The target is the nucleoid-associated protein HKM06_06805 from a Spirochaetales bacterium, possibly just one domain of it.

Target sequence: MNPFEMIKNLQEMQANVQKMQERLSRVTAMGYAGGDLVKLELNGQMEIVSLQIDPSCVDKNEVVLLQDLVRSAHTDALHKIREKMKEEAGGLMPNFNLPGMV

Starting binder sequence: MSRRERRRREKRRVRRIAREARVHAGAVLEAGKLPRSYYRFALANLRMARVLLRRVGELTEEEREELEELEEELEEEEEAAA

This is the structural model for those sequences.
């Protein structure tokens, strides 16, 4: 393989990785804690794309409890995004052995 | 919306939150042998429900005892969980 062909193959691979990342970023799931008091949204890149805390659960004397609710909402979102990514992976990456960035 | 209507809506919301927390805690305890995070999740929900019930004046002595019993059971399972 000549150097020019190698550069083109790498550029195509980079473009495919970017397209994959963009699709994963569009997959989202919402986690909850305290009913609807804390809502945390993750995307397929595992980024927190939103966090909503109802003012009714904010209490200066119960900060640890709020921290626990946020962690719980994150755990809930993490479980849901993993399940959703399994479904999306079936459609996005039928062959999980595709050559990619390592 | 009047103060009276806001207070009624808030009480209804808190009662719903508490009911859901108790149902979920019961289901988690009935299932048993779950990852620690499930027990922590149920605990956080119950503890927040108790705080909210007290704040809106809906926490009876009987309910407080019932919630405390559920919390103790969840704490035991959390400590035992892997």
């Amino acid at each position: 393989m000549n150097p020019f062909e190698m550069i083109k193959n790498l550029q195509e691979m980079q473009a495919n990785v970017q397209k994959m990342q963009e699709r994963l970023s569009r997959v989202t799931a919402m986690g909850y804690a305290g009913g609807d008091l804390v809502k945390l949204e993750l995307n397929g890149q595992m980024e927190i794309v939103s966090l909503q805390i109802d003012p009714s659960c904010v209490d200066k004397n119960e900060v640890v409890l709020l921290q626990d609710l946020v962690r719980s909402a994150h755990t809930d979102a993490l479980h849901k995004i993993r399940e959703k990514m399994k479904e999306e992976a079936g459609g996005l990456m039928p062959n999980f052995n595709l050559p990619g960035m390592v | 919306m009047s103060r009276r209507e806001r207070r009624r809506r808030e009480k209804r919301r808190v009662r719903r939150i508490a009911r859901e927390a108790r149902v979920h805690a019961g289901a988690v305890l009935e299932a048993g042998k779950l990852p620690r995070s499930y027990y922590r999740f149920a605990l956080a929900n119950l503890r927040m429900a108790r705080v909210l019930l007290r704040r809106v004046g809906e926490l009876t002595e009987e309910e407080r005892e019932e919630l405390e019993e559920l919390e103790e059971e969840l704490e035991e399972e959390e400590e035992a969980a892997a």

All structures here are computed, and each change in binding is a model's prediction about the interface rather than a measurement.

## Variant 1: position 38

Tyr38→Arg, in the binder's second helix, is predicted to leave binding about the same. The tyrosine only grazes the target's His79, and the arginine finds no lasting partner. So marginal a contact appears to cost little when it goes. The starting sequence remains the working design.

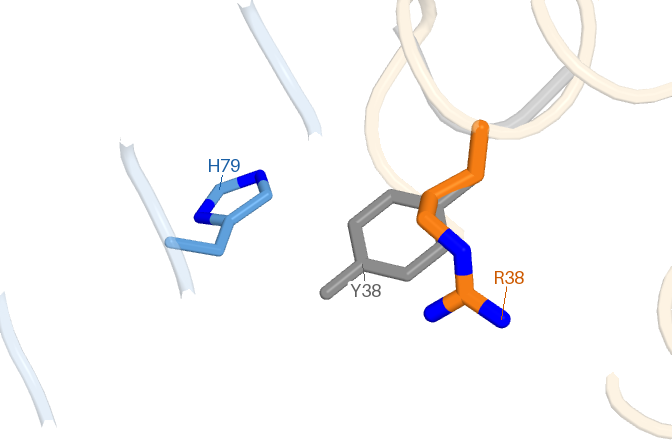
Tyr38→Arg beside the target's His79, with the old side chain in gray, the new one in orange and target residues in blue. In every panel, a dashed line is a polar contact in that particular model; the discussion ignores those that don't recur across predictions.

## Variant 2: position 45

Asn45→Leu is predicted to weaken binding sharply. In the working design, this second-helix asparagine hydrogen-bonds to the backbone of Gly34, in a target loop. Leucine is similar in size but has no polar side-chain atoms, so it cannot make that bond. The model cannot place the variant reliably, which suggests that this patch of backbone needs a polar partner. Asn45 stays.

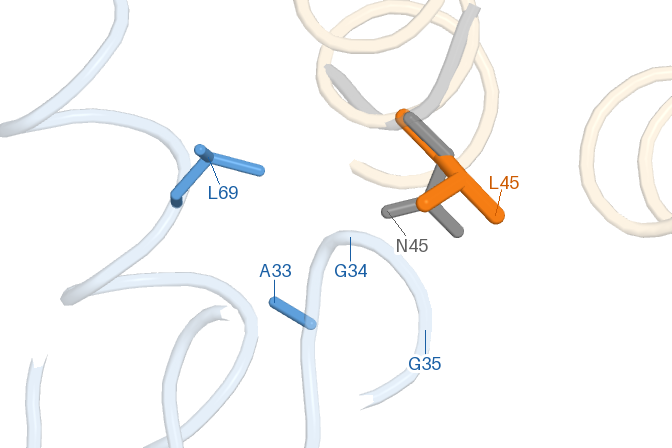
Asn45→Leu, laid onto the earlier design's pose, near the target's Ala33, Gly34, Gly35 and Leu69.

## Variant 3: position 44

With Ala44→Arg, predicted binding falls steeply. The alanine, also in the second helix, rests against the target's Asp68. An arginine might seem a natural partner for that acid, but no trustworthy complex emerges. A long, charged side chain may be hard to accommodate so close to the target's helix, where Leu65 and Leu69 offer a nonpolar surface. The swap is dropped.

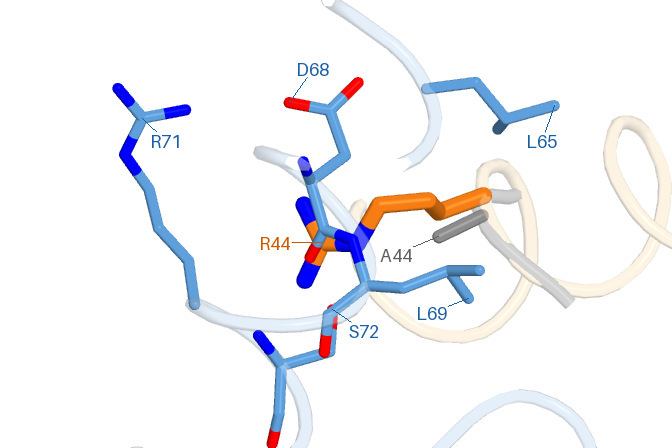
Ala44→Arg, laid onto the earlier design's pose, with the target's Leu65, Asp68, Leu69, Arg71 and Ser72.

## Variant 4: positions 13, 54 and 55

Arg13→Glu/Arg54→Ile/Arg55→Lys is predicted to bind far more weakly, and its placement on the target is uncertain. The binder's Arg13, in the first helix, forms salt bridges with the target's Asp36 and Asp54, so glutamate puts a negative charge where acids would repel it. The binder's Arg55 pairs with the target's Asp59 and hydrogen-bonds to the backbone of Ser56, while Arg54 has no stable contact.

The charge reversal is a likely culprit, although the swaps cannot be judged separately. None is kept.

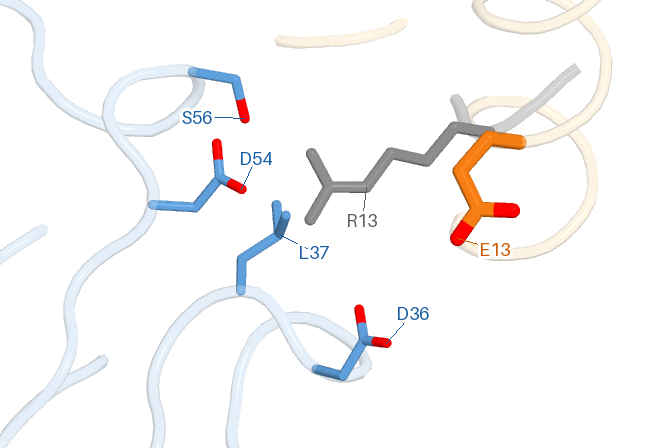
Arg13→Glu with the target's Asp36, Leu37, Asp54 and Ser56.

## Variant 5: positions 13, 40 and 48

A large loss of predicted binding follows Arg13→Gly/Arg40→Leu/Met48→Tyr. Glycine removes the side chain that pairs with the target's Asp36 and Asp54, and it tends to destabilize helices. Met48, in the binder's second helix, nestles among the target's Leu37, Cys57, Leu65 and Leu69, where a rigid tyrosine ring may fit less well than a flexible methionine. The binder's Arg40 only brushes the target's Ser72.

With no dependable model of the complex, the blame cannot be divided. The working design is unchanged.

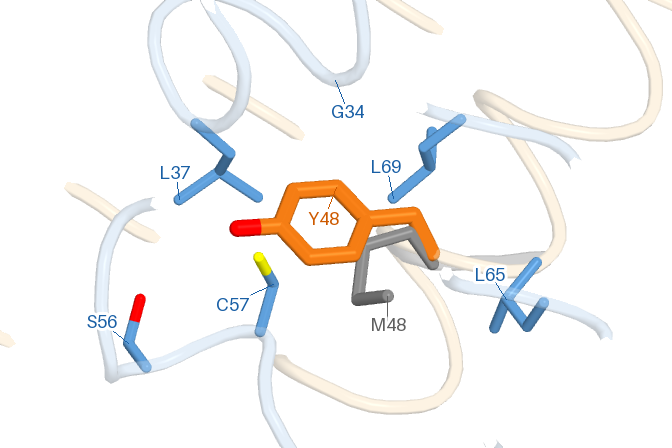
Met48→Tyr, laid onto the earlier design's pose, among the target's Leu37, Cys57, Leu65 and Leu69.

## Variant 6: positions 40, 47 and 48

Arg40→Val/Arg47→Met/Met48→Val is expected to weaken binding greatly, leaving no well-defined pose. Valine is nonpolar like methionine, but may be too short at position 48 to reach into the target's hydrophobic patch. The other swaps replace Arg47, which lies against the target's Leu65, and the lightly engaged Arg40. Together they remove positive charge facing an acidic surface, which could also matter. All three are discarded.

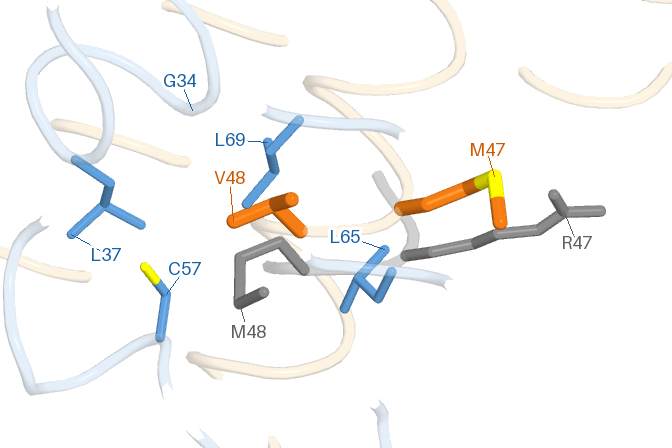
Met48→Val and Arg47→Met with the target's Leu37, Cys57, Leu65 and Leu69.

## Variant 7: position 63

Glu63→Leu is predicted to strengthen binding. The position lies in the binder's third helix, and neither side chain makes steady contact with the target, so the contacts do not explain the gain. An indirect effect on the binder's fold or overall charge is possible. Leu63 enters the working design.

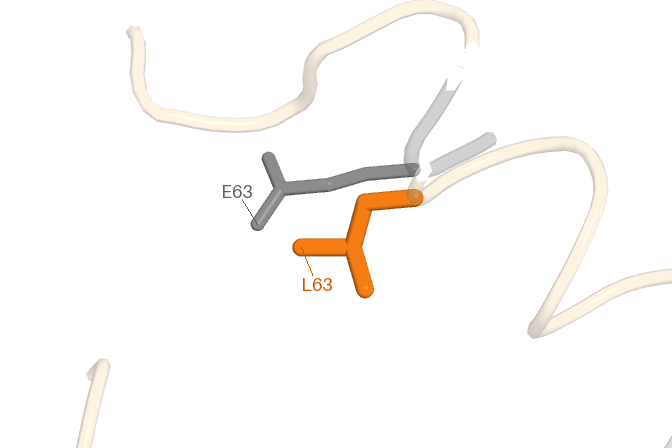
Glu63→Leu, with no target residue close enough to be drawn.

## Variant 8: position 38

Tyr38→Glu makes no appreciable difference to predicted binding. In the current working design the tyrosine leans on the target's His79, and glutamate replaces that packing with a hydrogen bond to the same residue. Since arginine also changed little here, the position seems to tolerate a ring or either charge. A new hydrogen bond need not bring a net gain, and Tyr38 is retained.

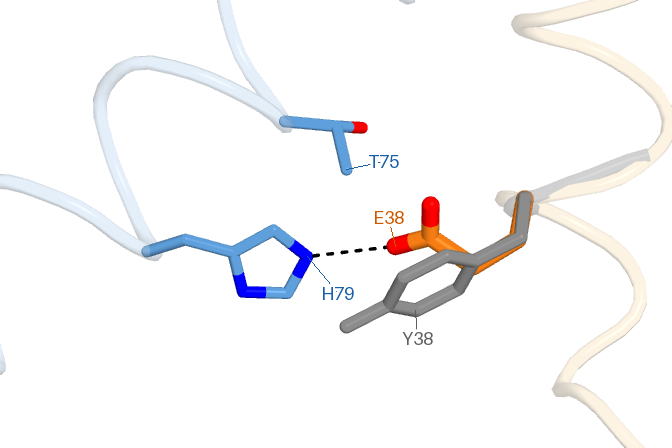
Tyr38→Glu near the target's Thr75 and His79.

## Variant 9: positions 38, 44 and 45

Predicted binding is much weaker for Tyr38→Arg/Ala44→Ile/Asn45→Asp. These swaps alter the second-helix residues that meet the target's His79, Asp68 and Gly34 backbone, respectively. Arg38 alone had little effect in the starting design, but here it comes with added bulk at position 44 and a new charge next door.

The model finds no convincing placement, so the contacts offer no explanation. The result counts against this combination in this background, without settling the worth of each swap. The variant is set aside.

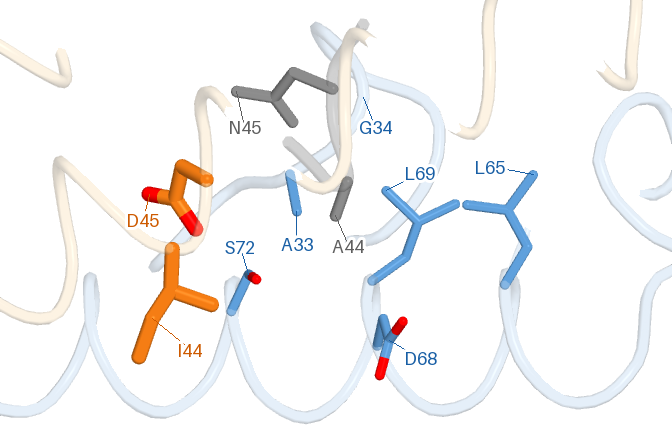
Asn45→Asp and Ala44→Ile, laid onto the earlier design's pose, with the target's Gly34, Asp68, Leu69 and Ser72.

## Variant 10: position 41

Trimming the side chain with Phe41→Ala is predicted to strengthen binding. The phenylalanine, in the second helix, presses on the target's Ala33, Ser72 and Asp76, whereas alanine just reaches Ser72. Less contact can therefore be an improvement. One reading is that a bulky nonpolar group suits this partly polar surface poorly, and removing it lets the helix settle more comfortably. Ala41 is carried forward.

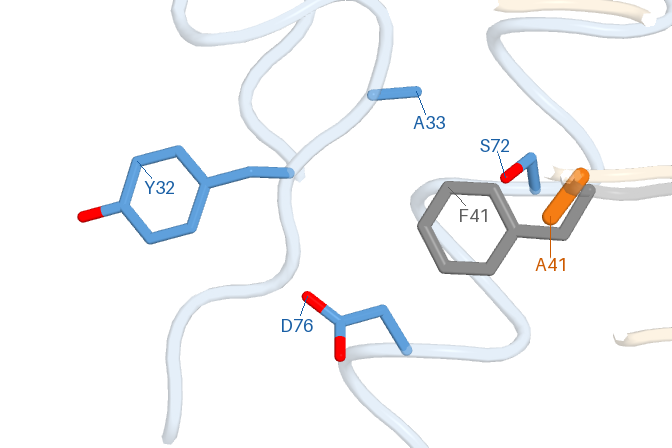
Phe41→Ala with the target's Tyr32, Ala33, Ser72 and Asp76.

## Variant 11: position 45

On its own, Asn45→Asp leaves predicted binding essentially level. Aspartate has nearly the shape of asparagine and preserves the hydrogen bond to the backbone of the target's Gly34. Set beside the loss with leucine, this suggests that what matters is a short side chain able to accept a hydrogen bond. With nothing gained, the working design keeps Asn45.

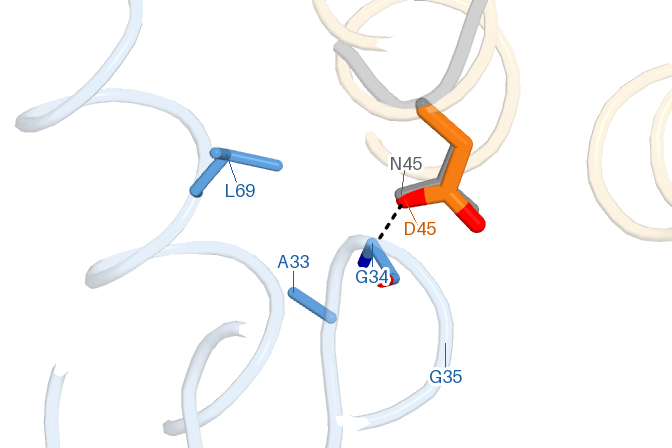
Asn45→Asp beside the target's Ala33, Gly34, Gly35 and Leu69.

## Variant 12: position 26

Gly26→Arg is predicted to have little effect on binding. This first-helix position has no persistent contact with the target before or after the swap. Although the target's site is rich in acids, a positive charge without a partner appears to add nothing. Gly26 remains.

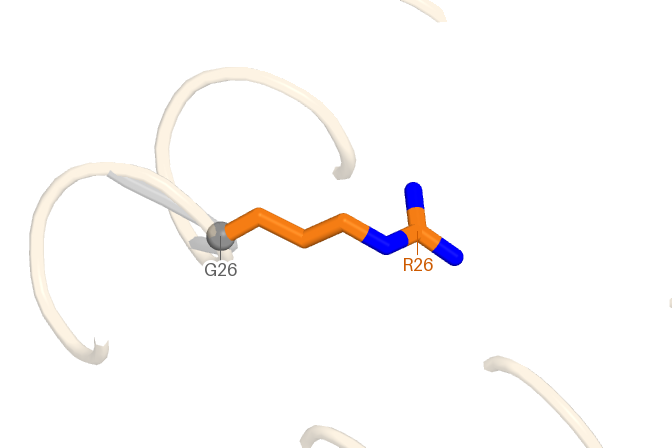
Gly26→Arg, with the old binder laid onto the new pose and no target residue near enough to be drawn.

## Variant 13: positions 13, 44 and 78

Arg13→Lys/Ala44→Ile/Glu78→Ile is predicted to strengthen binding. Lysine keeps the positive charge and the salt bridge to the target's Asp54, giving up Asp36 but adding a hydrogen bond to Ser56. Ile44 lies against the target's Asp68 and Leu69, as alanine did by this stage, with more nonpolar surface to offer. Position 78, in the third helix, has no steady target contact either way, and the binder's Arg47 loses its packing against the target's Leu65.

No single swap can take the credit, and all three join the working design. Ile44 also appeared in variant 9, with different companions and Phe41 still present, so a swap in a losing combination can still belong in a better design.

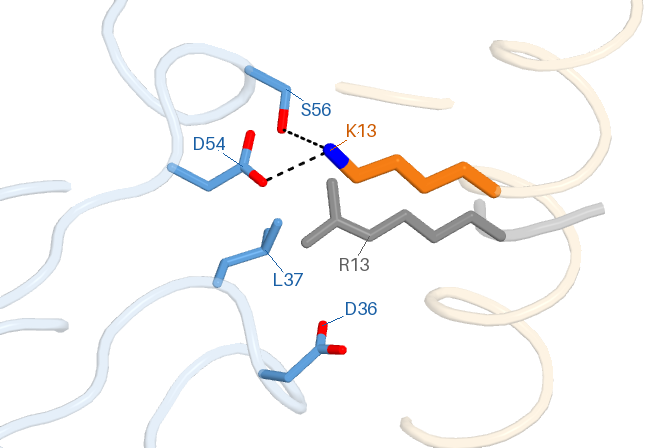
Arg13→Lys with the target's Asp36, Leu37, Asp54 and Ser56.

## Variant 14: positions 17, 37 and 55

The model predicts far weaker binding for Ile17→Pro/Ser37→Leu/Arg55→Lys and cannot settle on a pose. The binder's Ile17 sits against the target's Leu37, and proline probably disturbs both that contact and the first helix itself. The binder's Ser37 only skims the target's Thr75 and His79.

Lysine at 55 keeps the charge but may not reproduce arginine's grip on the target's Asp59 and Ser56 backbone. Here, as in variant 4, it accompanies a more drastic swap, so its own cost is unknown. Nothing is carried forward.

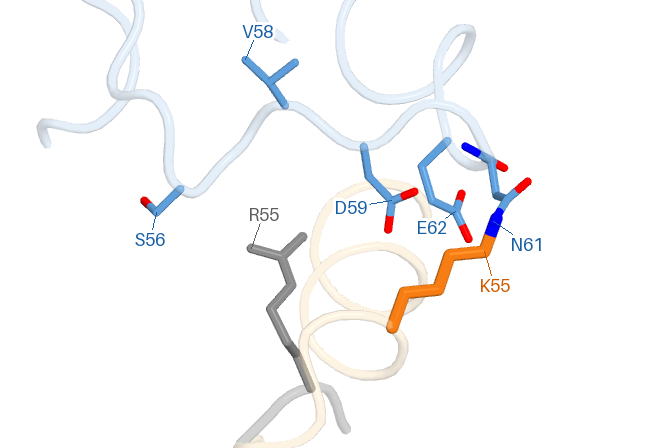
Arg55→Lys, laid onto the earlier design's pose, near the target's Ser56, Asp59 and Glu62.

## Variant 15: position 44

Predicted binding holds roughly steady with Ile44→Leu. Leucine stays against the target's Asp68 but loses Leu69. Nearby, the binder's Arg40 gains a salt bridge to the target's Asp68, and Arg47 again packs against the target's Leu65. These changes may offset one another, and either nonpolar isomer seems acceptable. The working design keeps Ile44.

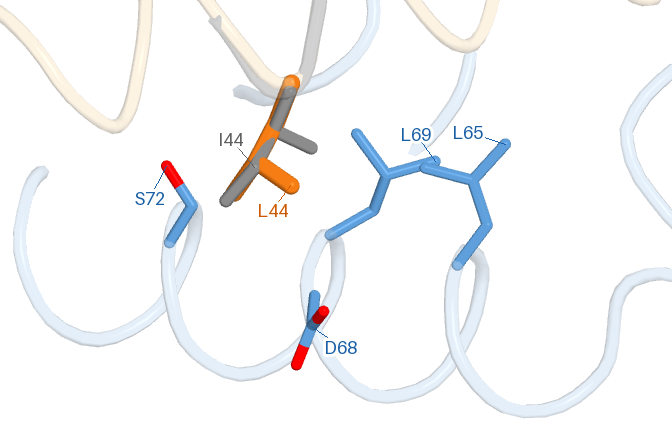
Ile44→Leu with the target's Leu65, Asp68, Leu69 and Ser72.

## Variant 16: positions 17, 44 and 52

Ile17→Leu/Ile44→Val/Leu52→Arg is predicted to weaken binding substantially. Much of the interface survives: Leu17 still meets the target's Leu37, and Val44 still meets Asp68 and Leu69. Arg52, in the second helix, turns light contacts into packing on the target's Leu37 and a hydrogen bond to Ser56, while the binder's Val51 gains contact with the target's Leu65.

The visible loss is the salt bridge between the binder's Arg16 and the target's Asp36. That may matter especially now that position 13 no longer pairs with Asp36, but the contacts explain so large a drop only in part. The swaps are not kept.

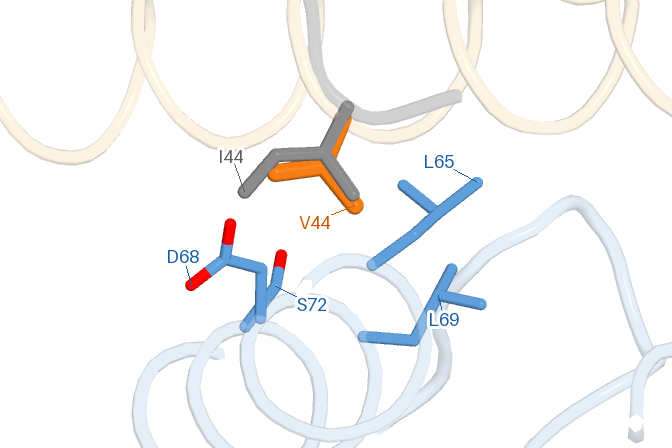
Ile44→Val against the target's Leu65, Asp68, Leu69 and Ser72.

## Variant 17: position 41

Ala41→Ile is predicted to weaken binding. Where alanine hardly meets the target's Ser72, isoleucine presses against Ser72, Thr75 and Asp76. The binder's Tyr38 and Val51 also gain packing, on the target's His79 and Leu65 respectively.

Alanine has now outperformed both an aromatic and a branched side chain here, despite touching less. This supports the inference that nonpolar bulk is unwelcome against this polar stretch of the target's helix. Ala41 stays.

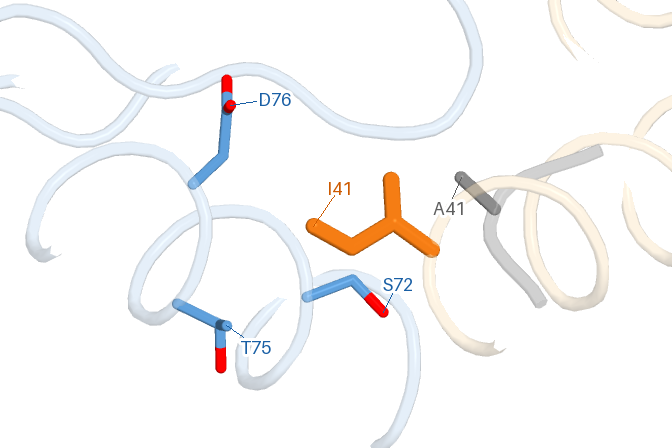
Ala41→Ile with the target's Ser72, Thr75 and Asp76.

## Variant 18: positions 17, 45 and 47

For Ile17→Gln/Asn45→Met/Arg47→Asp, the prediction is a severe loss of binding, with no reliable pose. Glutamine brings a polar group to the target's nonpolar Leu37, and methionine is a poor substitute for the hydrogen-bonding partner of the target's Gly34. Aspartate replaces an arginine that only lightly touches the target's Leu65, adding negative charge near an acidic surface.

The result agrees with the loss for leucine at position 45, though any of these swaps could contribute. The working design stands.

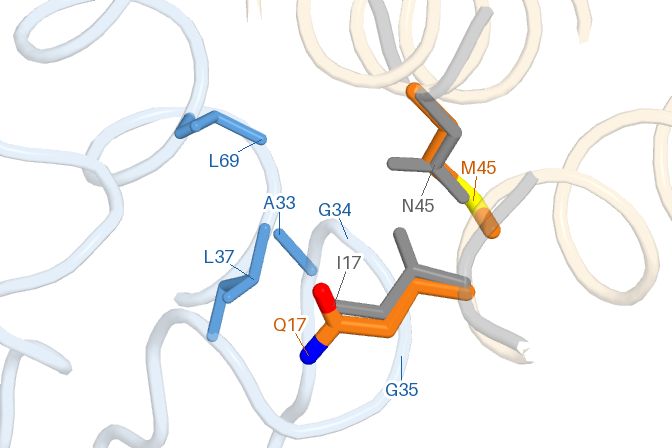
Asn45→Met and Ile17→Gln with the target's Gly34, Gly35, Leu37 and Leu69.

## Variant 19: position 22

Arg22→Leu barely shifts predicted binding. Neither side chain at this first-helix position holds a contact with the target. The binder's Val51 picks up packing against the target's Leu65, with no evident benefit. Arg22 is retained.

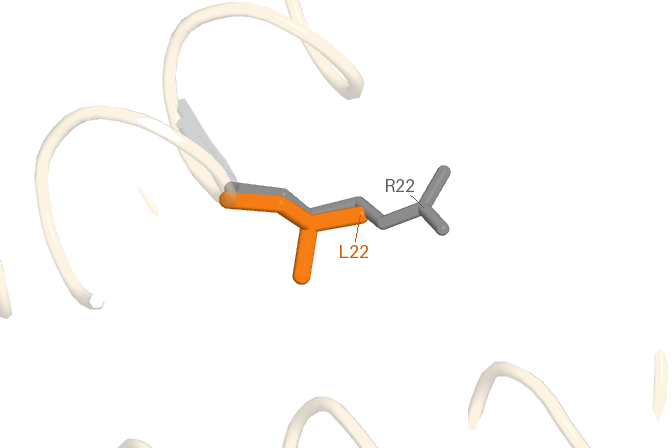
Arg22→Leu, with no target residue within range to be drawn.

## The final design and what the target favors

The best design overall is variant 13, which carries Arg13→Lys/Phe41→Ala/Ala44→Ile/Glu63→Leu/Glu78→Ile. It is predicted to bind far more strongly than the starting design, and its interface is modelled with confidence.

Final binder sequence: MSRRERRRREKRKVRRIAREARVHAGAVLEAGKLPRSYYRAALINLRMARVLLRRVGELTEELREELEELEEELEEEIEAAA

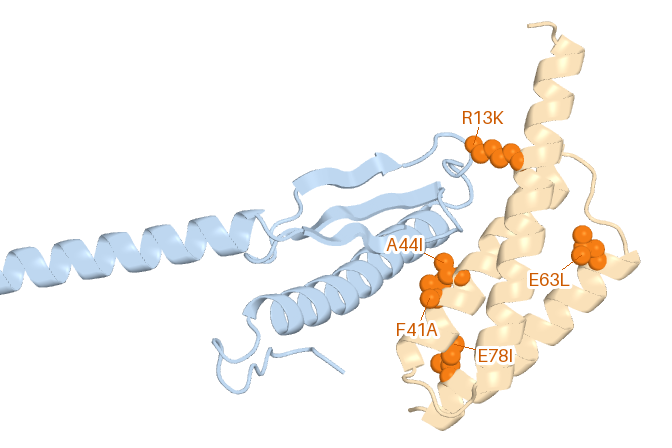
The whole final complex, with the target in pale blue, the binder in pale orange and the side chains that differ from the start as orange spheres.

The predictions favor a nonpolar center bordered by positive charges. At the center, the binder's Met48 fits against the target's Cys57, Leu65 and Leu69, Ile17 covers the target's Leu37, and Val51 rests on the target's Glu62. Around them, the binder's Lys13, Arg16 and Arg55 pair with the target's Asp54, Asp36 and Asp59, respectively, and Lys13 and Arg55 also hydrogen-bond to the target's Ser56. Every variant that replaces Met48, Ile17 or Arg55, or removes the positive charge at 13, has much weaker predicted binding, though each contains other swaps too.

Single swaps give the clearest guidance. Binder position 45 favors a short polar side chain, asparagine or aspartate, for the backbone of the target's Gly34. Position 44 accepts a nonpolar residue such as isoleucine or leucine against the target's Asp68, and position 41 does best with a small alanine. Positions 22, 26 and 38 tolerate the swaps tried, while Leu63 helps for reasons the contacts do not reveal.

The predictions argue against leucine at 45, arginine at 44 and nonpolar bulk at 41. More tentatively, they also discourage acids facing the target's acidic loops and proline within the first helix. Against this target, they favor side chains that match the local chemistry over those that simply touch more of the surface.